# Binder edits against a DUF7455 domain-containing protein

The target is a DUF7455 domain-containing protein from Actinomycetota.

Target sequence: MAQTLLASTYLGALDRCDRCGAQAYVRAVLAAGELLFCAHHGREYGEKLSRDALLVEDNSSVLRSSSGSAAA

Starting minibinder sequence: SNHKKFLDSLLFIDKNGIIVMIEVYEEDGKFILIEFDNKGNYEEMEFSSFFEMIEYILNKFGKDDFKVYLEILALAKNVFKKLEELKQ

Computed backbone of the complex, before any changes:
Amino acid sequence: MAQTLLASTYLGALDRCDRCGAQAYVRAVLAAGELLFCAHHGREYGEKLSRDALLVEDNSSVLRSSSGSAAA
Amino acid sequence: SNHKKFLDSLLFIDKNGIIVMIEVYEEDGKFILIEFDNKGNYEEMEFSSFFEMIEYILNKFGKDDFKVYLEILALAKNVFKKLEELKQ
């Protein structure tokens, strides 16, 4: 059960931001389902999602590790 | 990028169980409404007045759902407060 939930929370290349269509890294769970967001829109809606979603799963830290190669 | 100023947003579940986000912006005296949902739908609309925009939202989403209706009124209140802040 726990491993299935971890696998289901992984967002890959086929998971698209509901706002703009870019790859999704943020999942907002509501009673009726979920919204998916890219890192940009996940940050932009952060306060709203924190208040209104049942759960927010933010995997955008993977972008900082990958896209921060120049900084690292 | 085009002087677009975010005013407020509302996240709700419609009467059909679809998760809907609406966003309201102001740009050059006009109001921009963006709607999207978790089913792949996206729309952007422009209104010349605050009242026209709120009436549109109420008619589309609030007509048959009193809880959503009340949330739209709260959105209208928040947008109005933000517009007052932008007057300086």

All structures and binding outcomes here are computed predictions, and none has been measured experimentally.

## Design 1: E23N/F36L/Y42P

E23N/F36L/Y42P is far inferior to the starting design by the score. In the original binder, E23 forms a salt bridge with target R19 and a hydrogen bond with target Y45, F36 rests against target D18, R19, F37 and Y45, and Y42 leans on target R19. The variant has no reliable binding pose. Losing a charge and two rings around one arginine could explain this, as could placing proline in a strand.

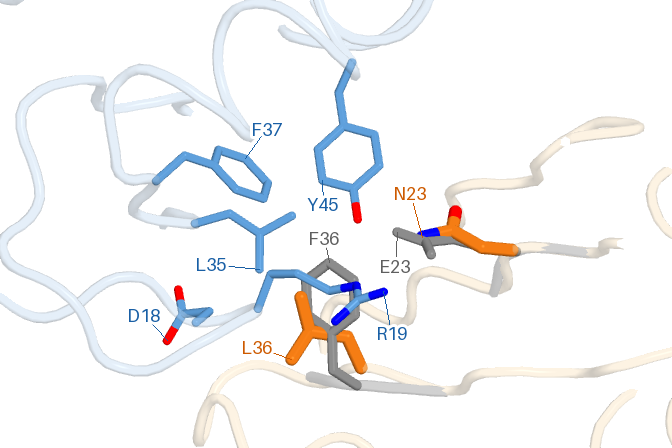
F36L and E23N are overlaid on the earlier design's pose near target R19, F37 and Y45, with old side chains in gray, new ones in orange and target residues in blue. Here and below, any dashes link polar atoms that lie close in one sampled model; the text counts only contacts that most of the models share.

## Design 2: S9Q/I19L/D37Q

S9Q/I19L/D37Q underperforms badly in silico, and the complex cannot be modelled with confidence. Beforehand, binder S9 makes a backbone hydrogen bond to target K48, and binder I19 nestles against target L30, A32, G33, E34 and L35. Binder D37 only grazes target D18 and L35. Leucine preserves hydrophobicity while changing shape, but its effect cannot be separated from those of the two glutamines.

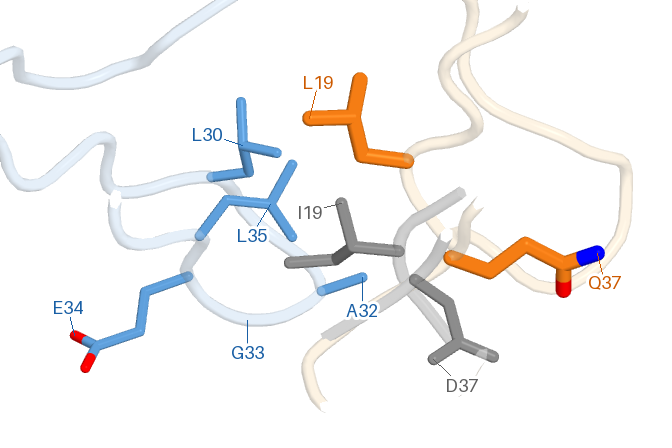
I19L and D37Q are shown with target L30, A32, G33, E34 and L35.

## Design 3: I19F

I19F is computed to be unfavorable. The isoleucine's fit against target L30 and A32 through L35 gives way to an uncertain pose. Since phenylalanine is also hydrophobic, this patch probably selects for size and shape as well.

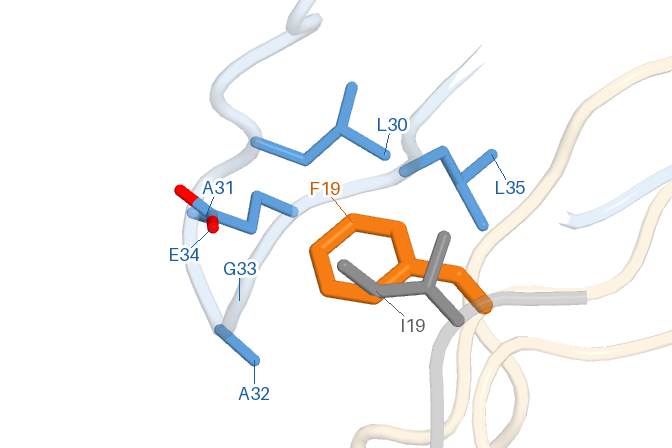
I19F is shown beside target L30 through L35.

## Design 4: I19W/I34D

With I19W/I34D, the design is expected to be a much weaker binder, and no dependable pose emerges. Tryptophan brings still more bulk to binder position 19. Aspartate replaces binder I34, which lies against target R19; the charges are complementary, but aspartate has little nonpolar surface and suits strands poorly. Either edit could be responsible. The starting sequence remains the working design.

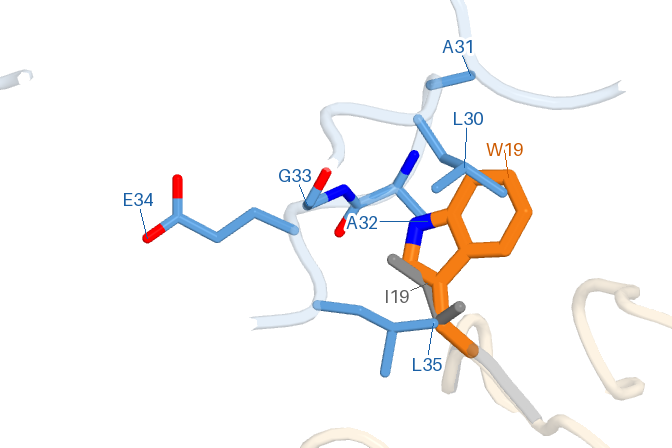
I19W is superimposed on the earlier design's pose beside target L30 through L35.

## Design 5: S9P/F50L/F61Y

S9P/F50L/F61Y outperforms the starting design in silico. Binder P9 retains the backbone hydrogen bond to target K48 and adds packing against target Y45 and K48, although binder E23 stops packing against target R19. Binder positions 50 and 61 lie in a helix and make no consistent target contact before or after. The added nonpolar surface at position 9 is a plausible cause, though it is not tested alone. All three edits enter the working design.

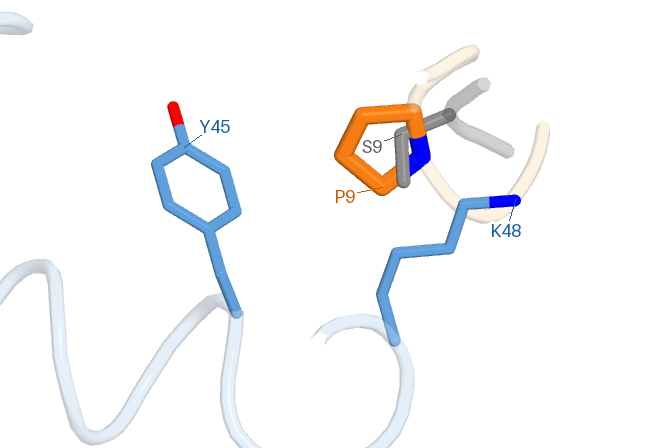
S9P is shown with target Y45 and K48.

## Design 6: Y25R

Y25R is superior by the score and is carried forward. Binder Y25, on the second strand, has no lasting contact with the target, whereas arginine reaches target E44 to form a salt bridge. Binder D8 also gains a salt bridge to target K48. These pairings appear to outweigh the new arginine's proximity to the positive charge of target R19.

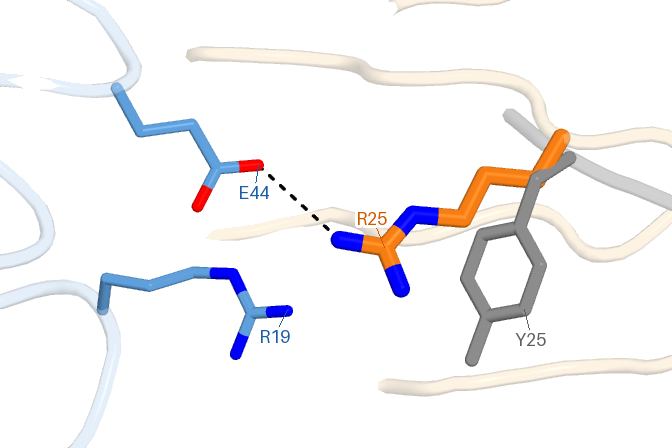
Y25R is shown with target R19 and E44.

## Design 7: P9E/Y42R

Relative to the updated working design, P9E/Y42R is expected to be a weaker binder. Binder E9 still lies against target K48, but lacks proline's backbone hydrogen bond and its contact with target Y45. Binder position 42 shifts from target R19 to C20. Binder D8 loses salt bridges to target K48 and R51, while binder L11 picks up target D52. Trading two rings for charged side chains may cost useful packing, and neither edit is kept.

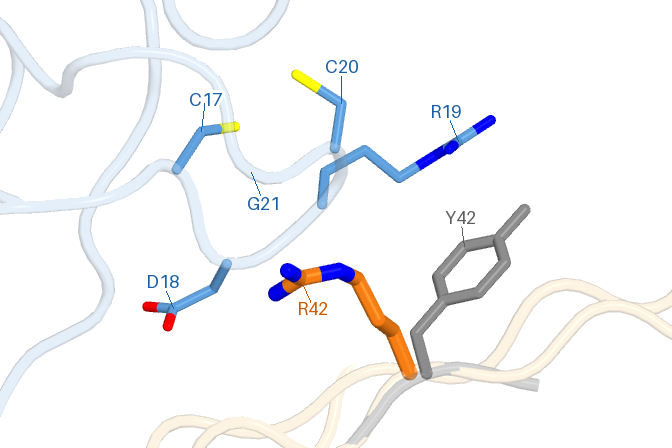
Y42R is shown beside target C17 through G21, including R19 and C20.

## Design 8: K5I/D37P

K5I/D37P is computed to be highly unfavorable, leaving the pose unresolved. The original residues make only glancing contacts, binder K5 with target E44 and binder D37 with target D18 and L35, so lost contacts explain little. Proline may distort the binder's third strand, and isoleucine removes a positive charge near the target's glutamate.

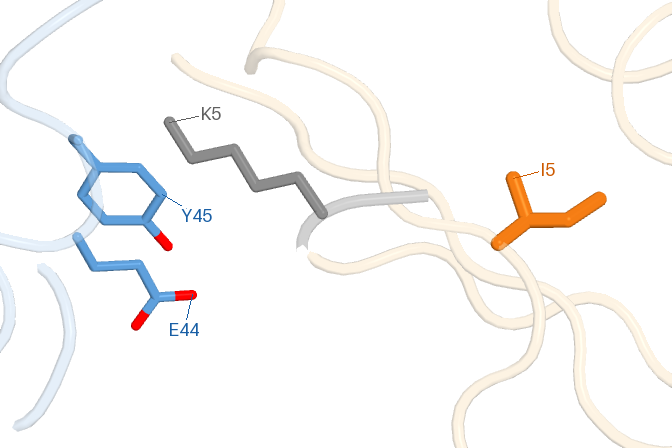
K5I is placed on the earlier design's pose near target E44 and Y45.

## Design 9: I19W/D37Y

I19W/D37Y is far inferior by the score. Again the prediction finds no convincing pose with tryptophan at binder position 19, consistent with crowding against target L30 and A32 through L35. However, the binder also exchanges the small, charged D37 for a ring, so tryptophan cannot take all the blame.

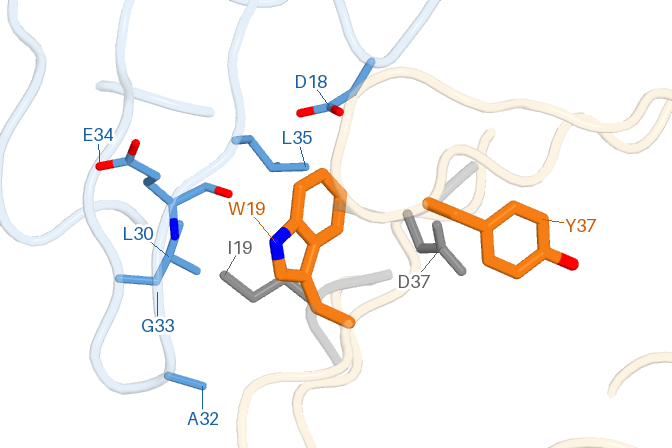
I19W and D37Y are overlaid on the earlier design's pose with target D18, L30 and A32 through L35.

## Design 10: I19N

On its own, I19N underperforms by a wide margin in silico. Binder N19 keeps contact with target L30 and hydrogen-bonds to the backbone of target A32, but gives up the packing along target A32 through L35. The salt bridge from binder D8 to target K48 also disappears. Together with I19F, this suggests the site needs a compact hydrophobic side chain, whose fit a hydrogen bond cannot replace.

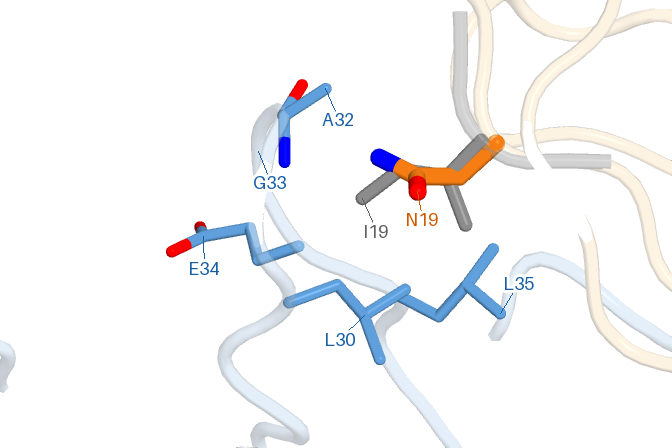
I19N is shown with target L30 and A32 through L35.

## Design 11: P9I/L11Y

The P9I/L11Y pair is computed to be unfavorable. Binder I9 preserves proline's contacts with target Y45 and K48, and binder Y11 extends beyond target L30 to reach L49 and D52. Binder F6 gains target E44 and Y45, while binder M21 moves from target Y45 to L35 and binder D8 loses its salt bridge to target R51. The larger ring may shift the interface, but the contacts offer no clear explanation.

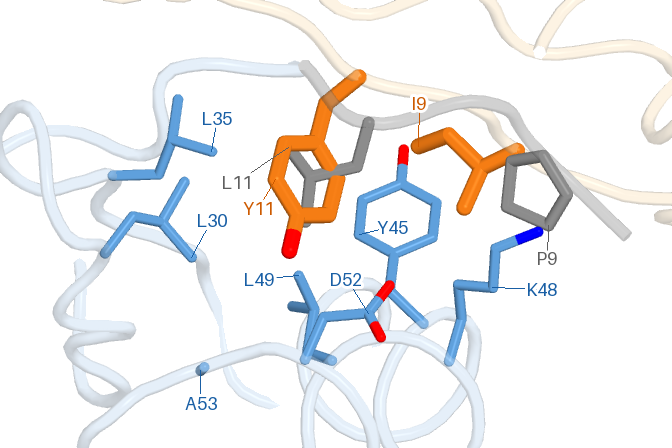
L11Y and P9I are shown with target L30, Y45, K48, L49 and D52.

## Design 12: D37I

D37I is expected to give a far weaker binder, and its placement on the target is uncertain. Binder D37 scarcely meets target D18 and L35, so direct contacts do not account for this. Aspartate often stabilizes turns, and this one may support the adjoining binder loop containing N38. Such a role would also fit the designs carrying glutamine, proline or tyrosine here.

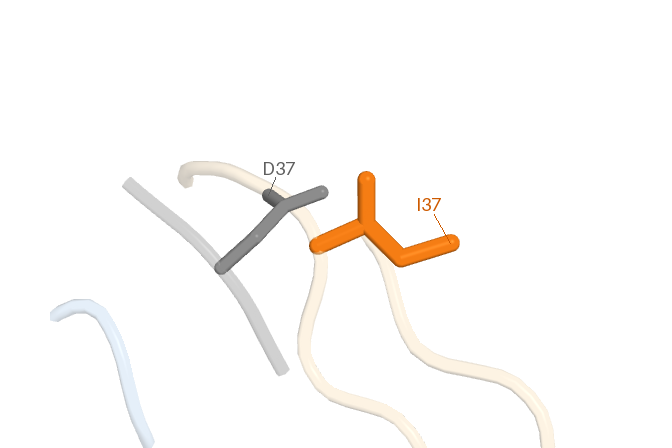
D37I is shown with no target residue near enough to be drawn.

## Design 13: L11F

By the score, L11F is markedly inferior to the working design. Binder L11 touches target L30, and phenylalanine adds target K48, L49 and D52, while binder D8 loses its salt bridge to target K48. As with tyrosine, broader contact brings no predicted benefit. An aromatic ring on this part of the first strand may prevent neighboring residues from seating well.

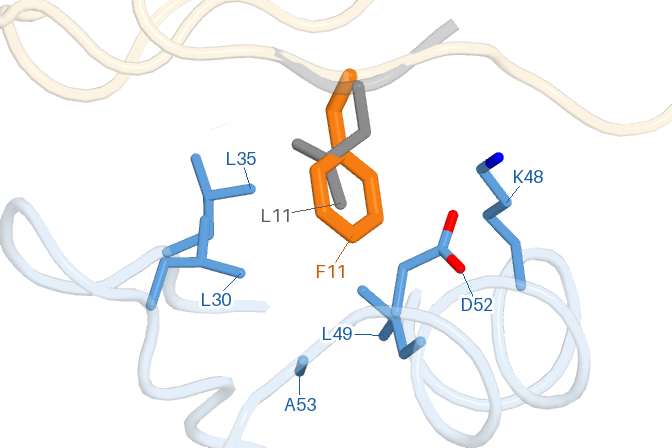
L11F is shown with target L30, K48, L49 and D52.

## Design 14: I13H

I13H underperforms in silico. Binder I13 sits against target A32, and histidine exchanges that nonpolar contact for a hydrogen bond to the same residue's backbone. Binder I19 loses its contact with target A32 as well. Echoing I19N, this target loop seems to reward hydrophobic packing more than polar bonding.

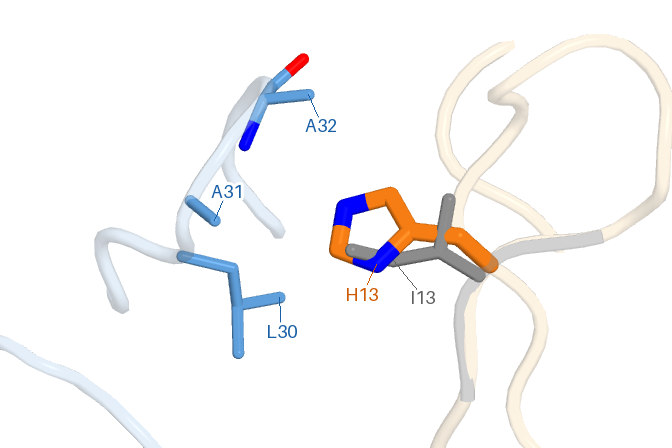
I13H is shown beside target L30, A31 and A32.

## Design 15: F36K

F36K is computed to be strongly unfavorable and yields no trustworthy pose. The binder's phenylalanine bridges target D18, R19, F37 and Y45. Lysine could in principle pair with target D18, but it removes a broad, flat surface and brings positive charge toward target R19. The ring is probably a central anchor.

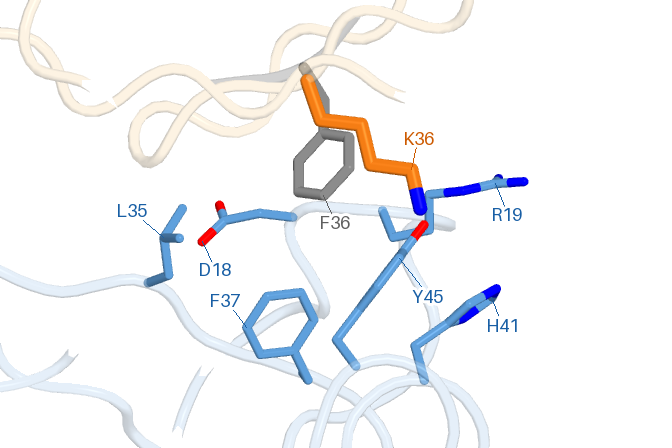
F36K is superimposed on the earlier design's pose near target D18, R19, F37 and Y45.

## Design 16: N2R/E23I/R25F

The N2R/E23I/R25F design is expected to be a much weaker binder, with no well-defined pose. Binder N2 lies in a loop without regular target contact. The other two edits remove side chains that make specific polar bonds: binder E23 to target Y45, and binder R25 to target E44. Those losses are a likely cause, even though both residues also sit near like charges on the target.

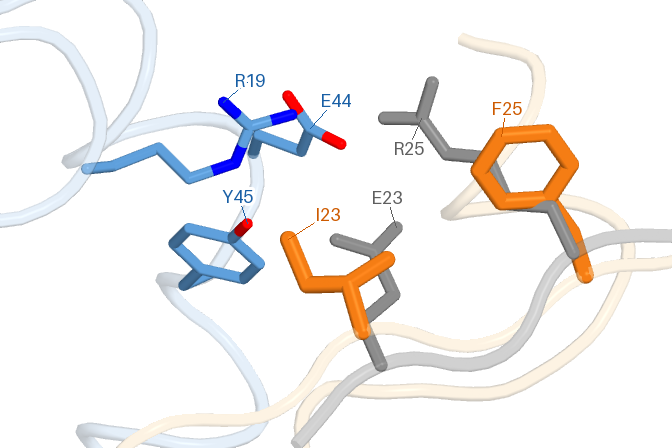
E23I and R25F are placed on the earlier design's pose with target R19, E44 and Y45.

## Design 17: E23N/F36I

In silico, E23N/F36I severely underperforms the working design, and the prediction cannot settle on a pose. Asparagine shortens and neutralizes the binder residue that hydrogen-bonds to target Y45. Isoleucine keeps binder position 36 hydrophobic but offers no ring to target R19, F37 and Y45. As in the first design, the two losses cannot be told apart.

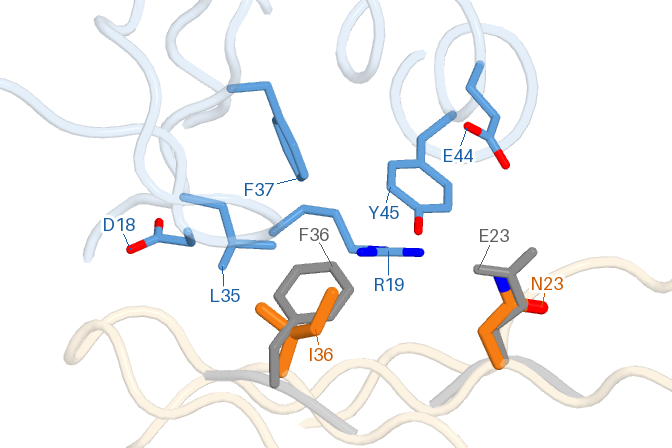
F36I and E23N are overlaid on the earlier design's pose near target R19, F37, E44 and Y45.

## Design 18: P9V/E23D

P9V/E23D is superior by the score and becomes the working design. Binder V9 packs against target Y45 and K48 without proline's backbone hydrogen bond. Binder D23 keeps its hydrogen bond and packing with target Y45 and restores a salt bridge to target R19, while remaining near the like-charged target E44. Binder F6 gains target E44 and Y45. In exchange, binder D8 loses both salt bridges and binder Y42 leaves target R19. The shorter acid may be better placed for the arginine, but neither edit is tested alone.

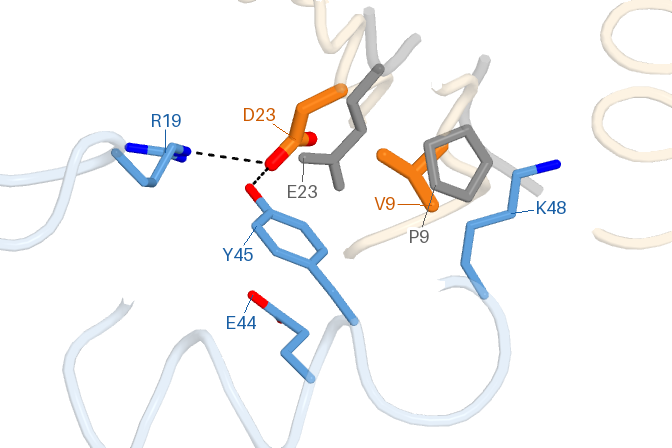
E23D and P9V are shown with target R19, E44, Y45 and K48.

## The resulting binder

Design 18 is the best overall and is far superior to the start by the score, with a confidently predicted interface. It carries S9V/E23D/Y25R/F50L/F61Y.

Final sequence: SNHKKFLDVLLFIDKNGIIVMIDVREEDGKFILIEFDNKGNYEEMEFSSLFEMIEYILNKYGKDDFKVYLEILALAKNVFKKLEELKQ

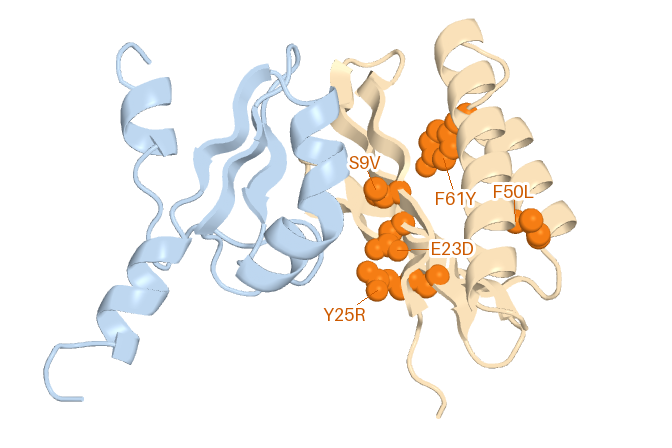
The whole final complex is shown with the target in pale blue, the binder in pale orange and side chains that differ from the start as orange spheres.

## What this target wants from a binder

The predictions favor a sheet that presents well-fitted hydrophobic side chains, with charges alongside. Against the target stretch from L30 to L35, they favor isoleucine at binder positions 13 and 19 and leucine at 11. Binder position 36 appears to need its aromatic ring against target D18, R19, F37 and Y45, flanked by binder M21 and I34. Along the target helix bearing E44, Y45 and K48, the preferred design uses binder F6 and a small nonpolar residue at position 9, valine in the best case.

The favored charges are an acid at binder position 23, serving target R19 and Y45, and arginine at binder position 25, paired with target E44. Binder D37 is worth retaining despite its minimal contact. The salt bridges from binder D8 appear dispensable, since the best design lacks them.

The predictions argue against aromatic residues at binder positions 11 and 19, polar replacements at 13 and 19, and loss of the ring at 36. Designs that neutralize position 23 also fare poorly, though always alongside other edits. Additional contacts or a new hydrogen bond do not by themselves signal stronger predicted binding.